# Binding a Bacterial PAS Domain with a Helical Minibinder

The surface covered by the binder lay on a PAS domain-containing protein from a Rhodospirillaceae bacterium. It spanned short helices, strands and loops, mixing hydrophobic side chains with charged groups and exposed backbone.

Target: MVSVKNIALEKVRGPELGTALSRWYQLCGHGGLYRREDLGFGPLVSAPEILNGRSSVIATDADDPGNYVISFYGGDFNVYDDQNFVARRLRELPDKDAVEAVIACYGEAIEAREPLAHHIIGTFGGINVAYDRIIFPTINKANKVDRLVTLSYEISRS

Starting binder, 67 residues: KRRVRIIESLIDSVKRFADRDEDTVDDYFDLMAEAIGRSDDPWQRFLRYAYRMAFELYLALRRRRRR

Predicted complex (target, then binder):
């Protein structure tokens, strides 16, 4: 069971998430667009966050959200189910209710074209987890959102 | 063990990217490259070897499929 609540960007916990958000504003300004071709992923991520499974990248080029591709997915969020979701489409993931929930969040970020944040409480593989997440939408040269970069910060698990 | 899990995961990911001919593999390697520092500690040395292995495996699998 997963609970997702929108939160203000300034309320997001986690120093890496705050750093990424600051870099977004430094590079795009308020209301600006993050042009992936020019800026890449580097300003938004850090080595520990990538390696600890706190990051993912979703390619949103497809018309059908079920065909969005997980082009990067950190391992720590999958440790309890021992599955690798990289290079899979969203429709291929095993938890269809979770897929529906993330598609909704991803659609919101695509429409906003600017960062959104959530507080998430859920049970994953029998482990109760609470975490904050920022979704950073990036655009291609056609001005369409083509990637979502997600960063998460674990608040608790039990 | 975490190192074994990382190697297995990288191999699995690379095979799936190559098998599906997915252009998004560039994201995967770009992010891995961002993660890898140049420090001399054993963990970073492991990650650099793992990345190199994954990249070389991917190139080999793509060359085979394109033939």
């Amino acid at each position: 069971m997963v609970s997702v609540k929108n939160i203000a960007l300034e309320k997001v916990r986690g120093p890496e998430l705050g750093t990424a958000l600051s870099r977004w504003y430094q590079l795009c300004g308020h209301g600006g667009l993050y042009r992936r071709e020019d800026l890449g992923f580097g300003p938004l991520v850090s080595a520990p966050e990538i390696l600890n499974g706190r990051s993912s990248v979703i390619a949103t080029d497809a018309d059908d959200p079920g065909n969005y591709v997980i082009s990067f997915y950190g391992g720590d969020f999958n440790v309890y189910d021992d599955q690798n979701f990289v290079a899979r489409r969203l429709r291929e993931l095993p938890d269809k209710d979770a897929v529906e929930a993330v598609i909704a969040c991803y659609g919101e970020a695509i429409e906003a074209r600017e960062p959104l944040a959530h507080h998430i409480i859920g049970t994953f593989g029998g482990i109760n987890v609470a975490y904050d997440r920022i979704i950073f939408p990036t655009i291609n040269k056609a001005n369409k959102v083509d990637r979502l970069v997600t960063l998460s910060y674990e608040i608790s698990r039990s | 063990k975490r190192r074994v899990r990382i190697i297995e995961s990288l191999i699995d990911s690379v095979k799936r990217f190559a098998d599906r001919d997915e252009d998004t593999v560039d994201d995967y390697f770009d992010l891995m490259a961002e993660a890898i520092g140049r420090s001399d500690d054993p963990w970073q040395r492991f990650l650099r070897y793992a990345y190199r292995m994954a990249f070389e495996l991917y190139l080999a699998l793509r060359r085979r499929r394109r033939r």

All structures and outcomes here were computed, not measured, and real binding may differ. Each variant was built from and compared with the parent sequence, the best design up to that point. Substitutions, always in the binder, were discarded unless noted.

## D27→N and D30→Q

This variant was predicted to be a far weaker binder than the parent sequence. No reliable complex emerged. Binder D27 had formed a salt bridge with target R147 and a hydrogen bond with S71, whereas D30 only grazed target F41. Neutralizing D27 was therefore the likelier cause, though it was not tested alone.

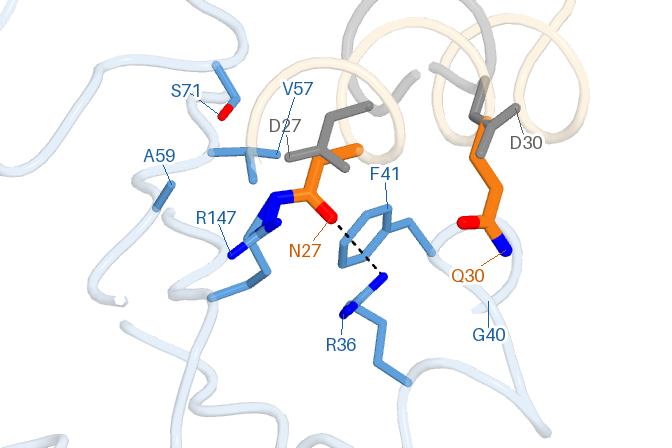
D27→N and D30→Q near target F41, S71 and R147, with old side chains gray, new ones orange and target residues blue. Dashes in these pictures mark polar contacts in a single prediction; the text follows the consensus of the predictions, so the two can differ.

## S9→R and D30→E

These substitutions were predicted to improve binding. Binder S9 had hydrogen-bonded to target N84; arginine reached further, pairing with D76 and bonding to the D81 and Q83 backbone. The longer E30 lay against target F41 and hydrogen-bonded to its backbone. Either could have helped, and both entered the parent sequence.

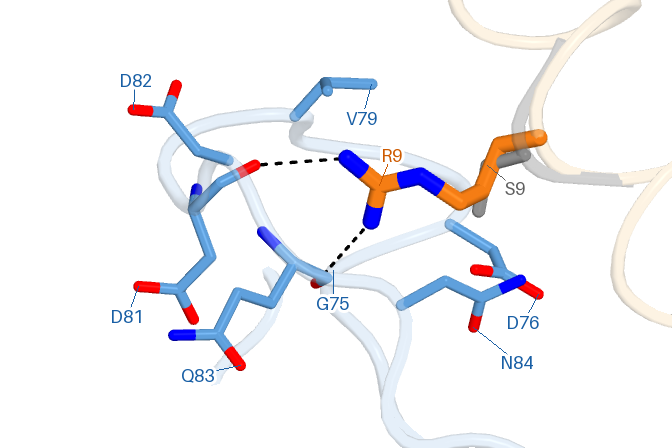
S9→R beside target D76, D81, Q83 and N84.

## R16→Y and E22→F

The complex bearing this pair was modelled as looser than that of the parent sequence. Binder R16 had hydrogen-bonded to the backbone of target N84 and V86; tyrosine bonded to R88 instead. F22 added contact with target A87 and R89, apparently without compensating.

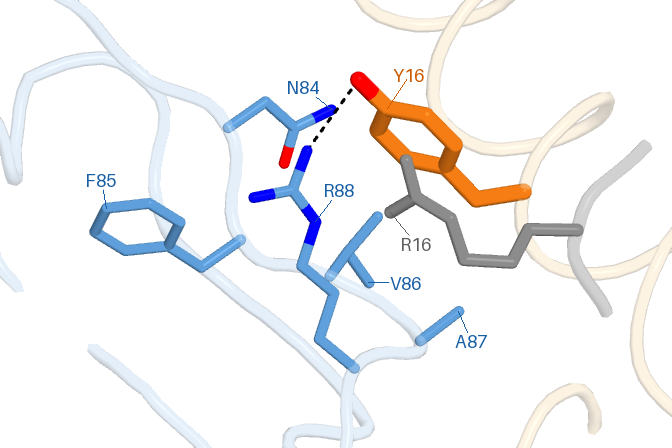
R16→Y beside target N84, V86 and R88.

## L10→M and L31→I

Following these substitutions, the target was expected to be bound about as well as before. Binder position 10 went from brushing target D76 to having no lasting contact. I31 lost target I50 but kept F41, V45, V57 and F72, suggesting that this hydrophobic patch tolerated a differently branched chain.

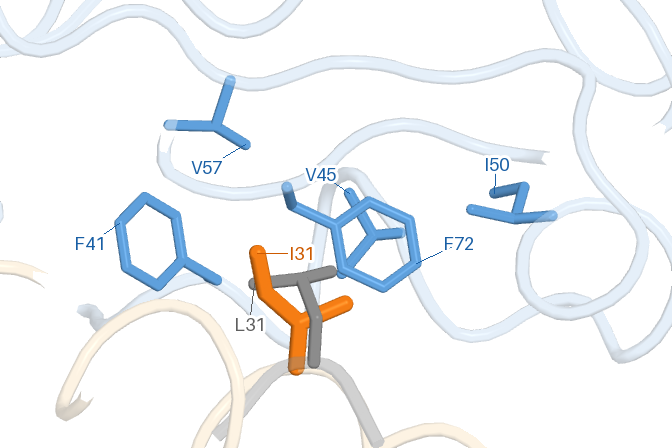
L31→I among target F41, V45, I50, V57 and F72.

## F17→L and A35→V

Here the prediction was simple: binding stayed about the same. Binder L17 retained target V86 but lost the aromatic ring's contacts with S71 and A87. V35 added target A47 and F77 to alanine's I50 and L51. The changes may have offset each other, or both may have mattered little.

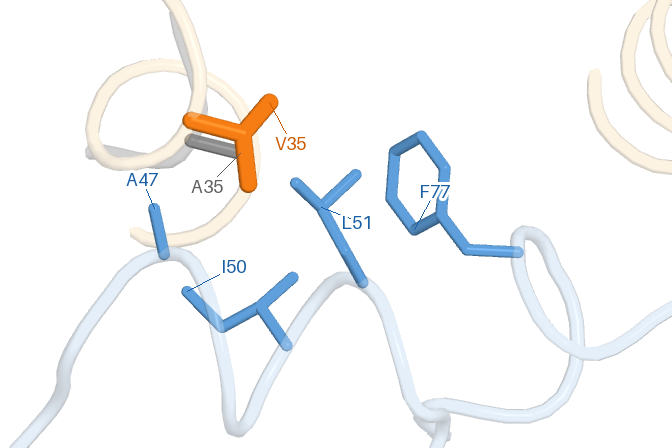
A35→V beside target A47, I50, L51 and F77.

## F17→W and L31→Y

The binder bearing this pair fell far short of the parent sequence in predicted binding. It could not be placed reliably. Binder F17 had rested against target S71, V86 and A87, and L31 within the hydrophobic patch. Either larger ring may have crowded its site, and tyrosine also brought a polar hydroxyl.

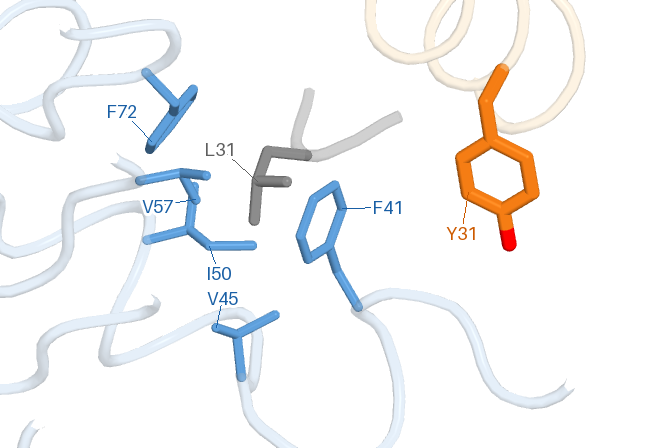
L31→Y, laid onto the earlier design's pose, among target F41, V57 and F72.

## R5→E and I6→L

This variant was modelled as a weaker binder than the parent sequence. Binder R5 had touched target V79, and I6 target F77; neither replacement held a contact. Binder R9 also lost its salt bridge with target D76, so this stretch of the first helix may have loosened.

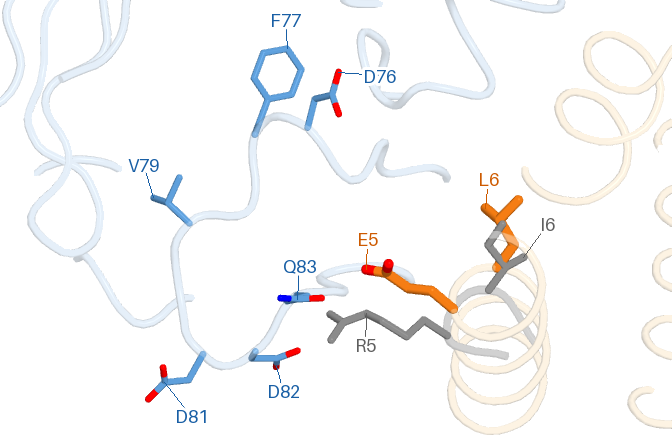
R5→E and I6→L near target D76, F77 and V79.

## R16→S and R20→Y

These substitutions were predicted to impair binding severely. No dependable binding mode was found. The binder's arginines had hydrogen-bonded to the target backbone at N84, V86 and A87, and R20 had paired with target E92. Serine is too short to mimic arginine and tyrosine lacks its charge, so either loss could have contributed.

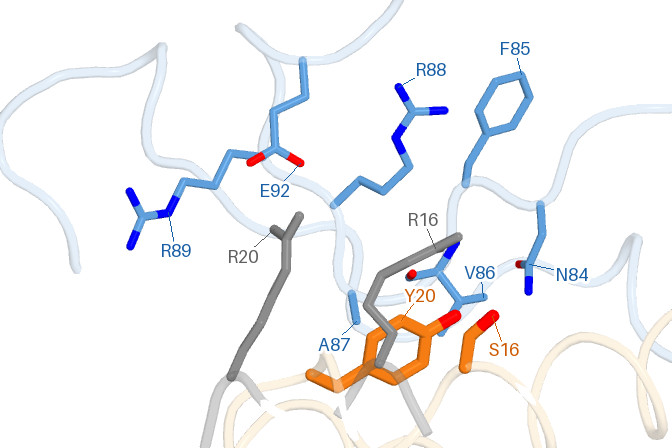
R16→S and R20→Y, laid onto the earlier design's pose, near target V86, A87 and E92.

## R5→E and Y28→F

The resulting complex was expected to be no tighter or looser than that of the parent sequence. Binder E5 again lost target V79. F28 gave up the hydrogen bond to target D76 but stayed against F72 and V86, so the hydroxyl seemed dispensable. Tolerance of R5→E here cast suspicion on I6→L earlier.

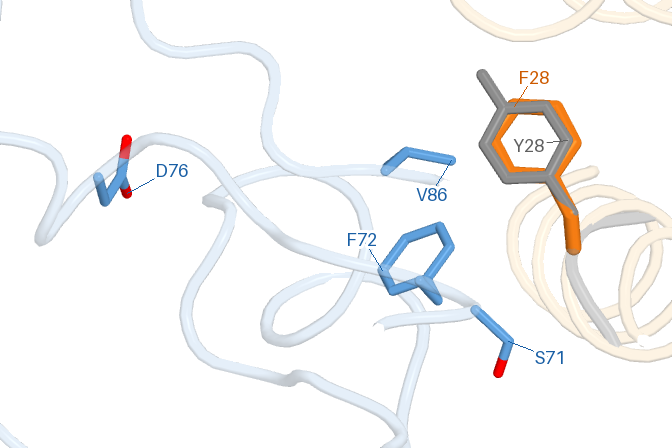
Y28→F beside target F72, D76 and V86.

## R5→W and D12→L

With this pair, the target was expected to be bound far worse. Binder W5 left target V79 and only skimmed L51 and N52. L12 touched target N84 but could not hydrogen-bond as aspartate had. Binder I6 also lost target F77, suggesting that the first helix had shifted.

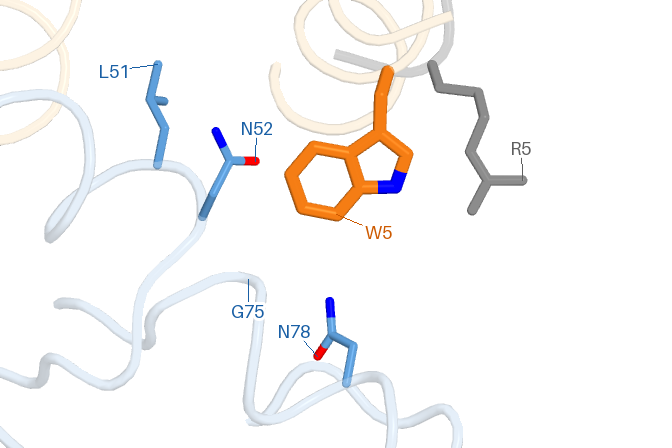
R5→W near target L51 and N52, with the old binder laid onto the new pose.

## R9→I and F17→V

The forecast for this variant was much poorer binding. Binder I9 touched target N78 but lost arginine's salt bridge and backbone hydrogen bonds. The small V17 scarcely reached target V86 and A87, and binder R16 lost target A87 and R88. Weakening separate parts of the helix together may explain the large drop.

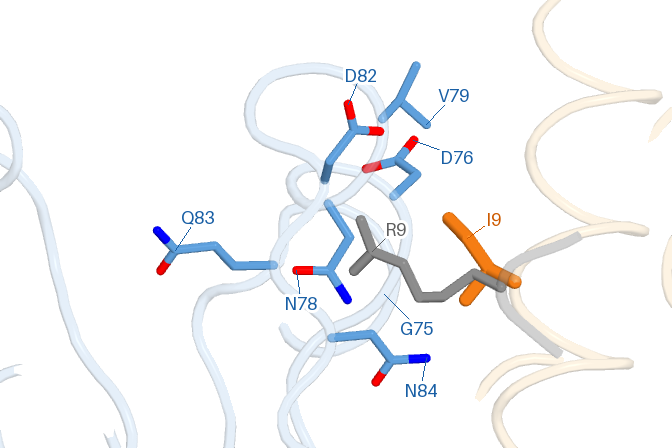
R9→I near target D76, N78 and N84.

## S13→V and A35→I

The binder carrying these substitutions underperformed the parent sequence in the prediction. V13 kept target V86 but lacked serine's hydrogen bonds to D76 and N84. I35 kept target L51, trading I50 for F77. Either bulkier chain may have fitted poorly, although valine had been tolerated at position 35.

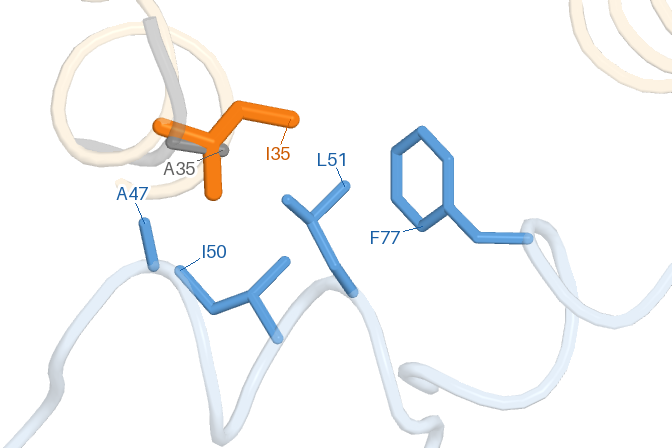
A35→I beside target I50, L51 and F77.

## R2→D and R9→V

This variant was computed to bind neither more strongly nor more weakly than the parent sequence. Binder D2 lost arginine's hydrogen bond to the target F77 backbone. V9 abandoned the salt bridge with target D76, only grazing F77 and N84. The contacts did not explain this tolerance, but R9 was apparently not indispensable.

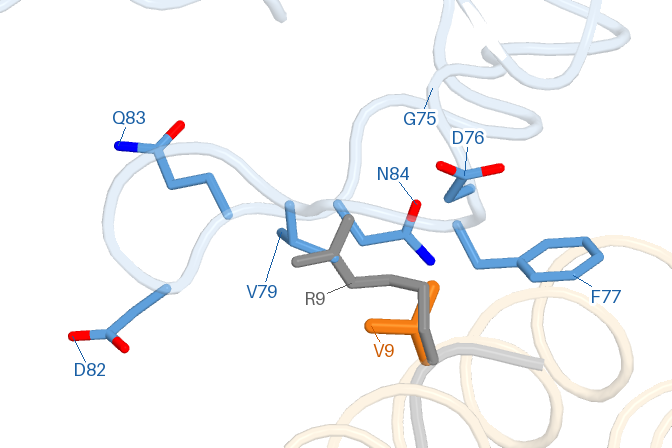
R9→V near target D76, F77 and N84.

## R9→L and F17→L

This pair was predicted to weaken binding. Binder L9 touched target N84 without arginine's polar bonds, and L17 retained only target V86. Since F17→L and the loss of R9 had each been tolerated in other pairings, their combination, or leucine specifically at position 9, may have been responsible.

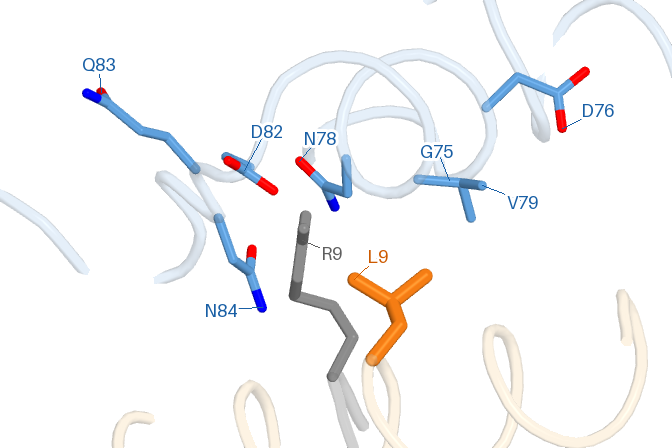
R9→L near target D76, Q83 and N84.

## L10→V and L31→M

The complex with these substitutions was modelled as tighter than that of the parent sequence. Binder V10, like leucine, merely brushed target D76. M31 kept all of leucine's partners: target F41, V45, I50, V57 and F72. Flexible methionine may have fitted them better, though its effect was not isolated. Both were carried into the parent sequence.

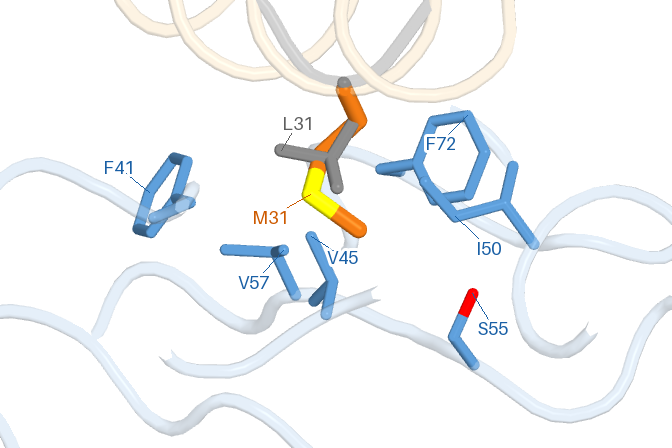
L31→M among target F41, V45, I50, V57 and F72.

## R16→E and R38→H

Following these substitutions, binding was expected to be far weaker. Binder position 38 had no lasting target contact either way, which pointed toward position 16. Glutamate removed a like-charge pairing with target R88, but could not donate arginine's hydrogen bonds to the N84 and V86 backbone. Those bonds seemed to matter more than the repulsion.

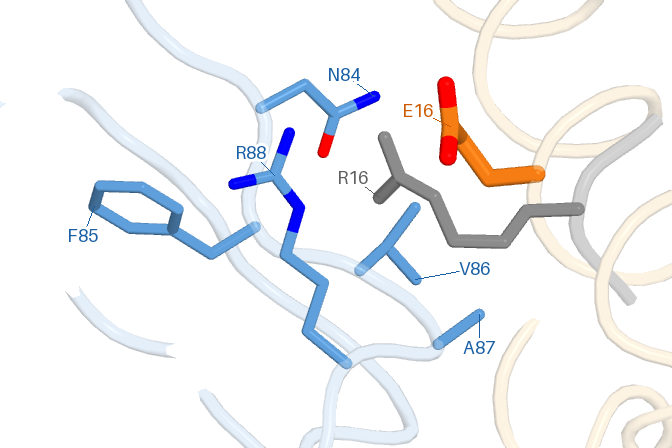
R16→E beside target N84, V86 and R88.

## S13→A and M32→F

In the model, this variant bound the target about as well as the parent sequence. Binder A13 kept target V86 without serine's hydrogen bonds, while F32 touched target F77 as methionine had. Small size may thus have mattered more than the hydroxyl at position 13.

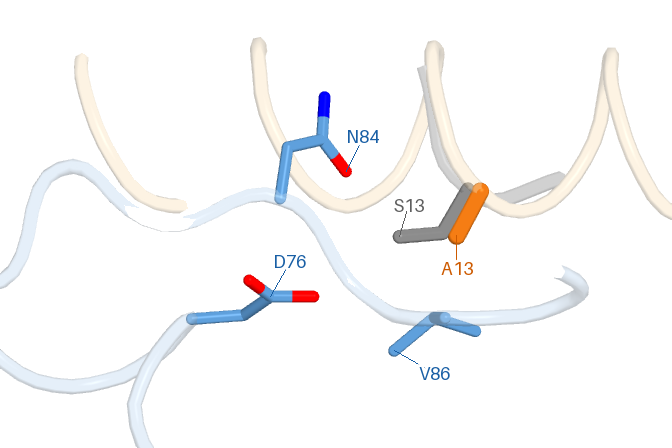
S13→A beside target D76, N84 and V86.

## What this target wants from a binder

The best design carried S9→R, L10→V, D30→E and L31→M, and was predicted to bind better than the starting binder, with a confidently modelled interface.

Final binder: KRRVRIIERVIDSVKRFADRDEDTVDDYFEMMAEAIGRSDDPWQRFLRYAYRMAFELYLALRRRRRR

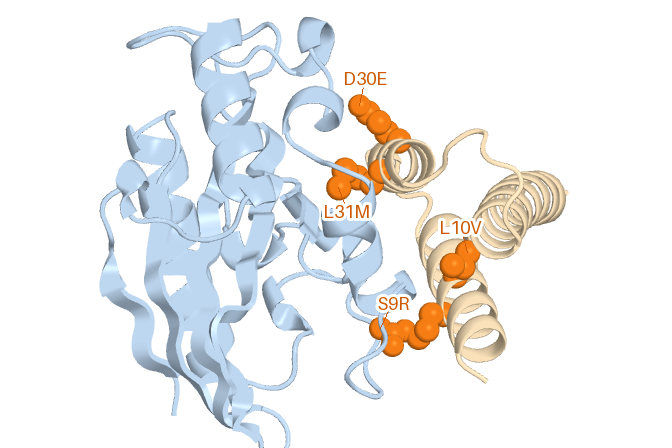
The final complex, with the target pale blue, the binder pale orange and side chains differing from the start as orange spheres.

Because substitutions came in pairs, preferences at single positions remained inferences. On the binder's second helix, the predictions favored methionine at 31, or another non-aromatic hydrophobic chain, for the target patch around F41, V57 and F72. They also favored aspartate at 27 facing target R147, an aromatic ring at 28, glutamate at 30 and alanine or valine at 35.

On the binder's first helix, they favored arginines at 16 and 20 for the target's exposed loop backbone and E92; every variant replacing R16 fared worse. Arginine suited position 9 opposite target D76, although it was not essential. Isoleucine at 6, aspartate at 12, a small residue at 13 and phenylalanine at 17 completed the preferred face.

The predictions argued against neutralizing binder D27, placing larger rings at 17 and 31, adding bulk at 13 and 35, or shrinking 17 while removing R9. Above all, they discouraged trading backbone hydrogen bonds for an apparently better charge match.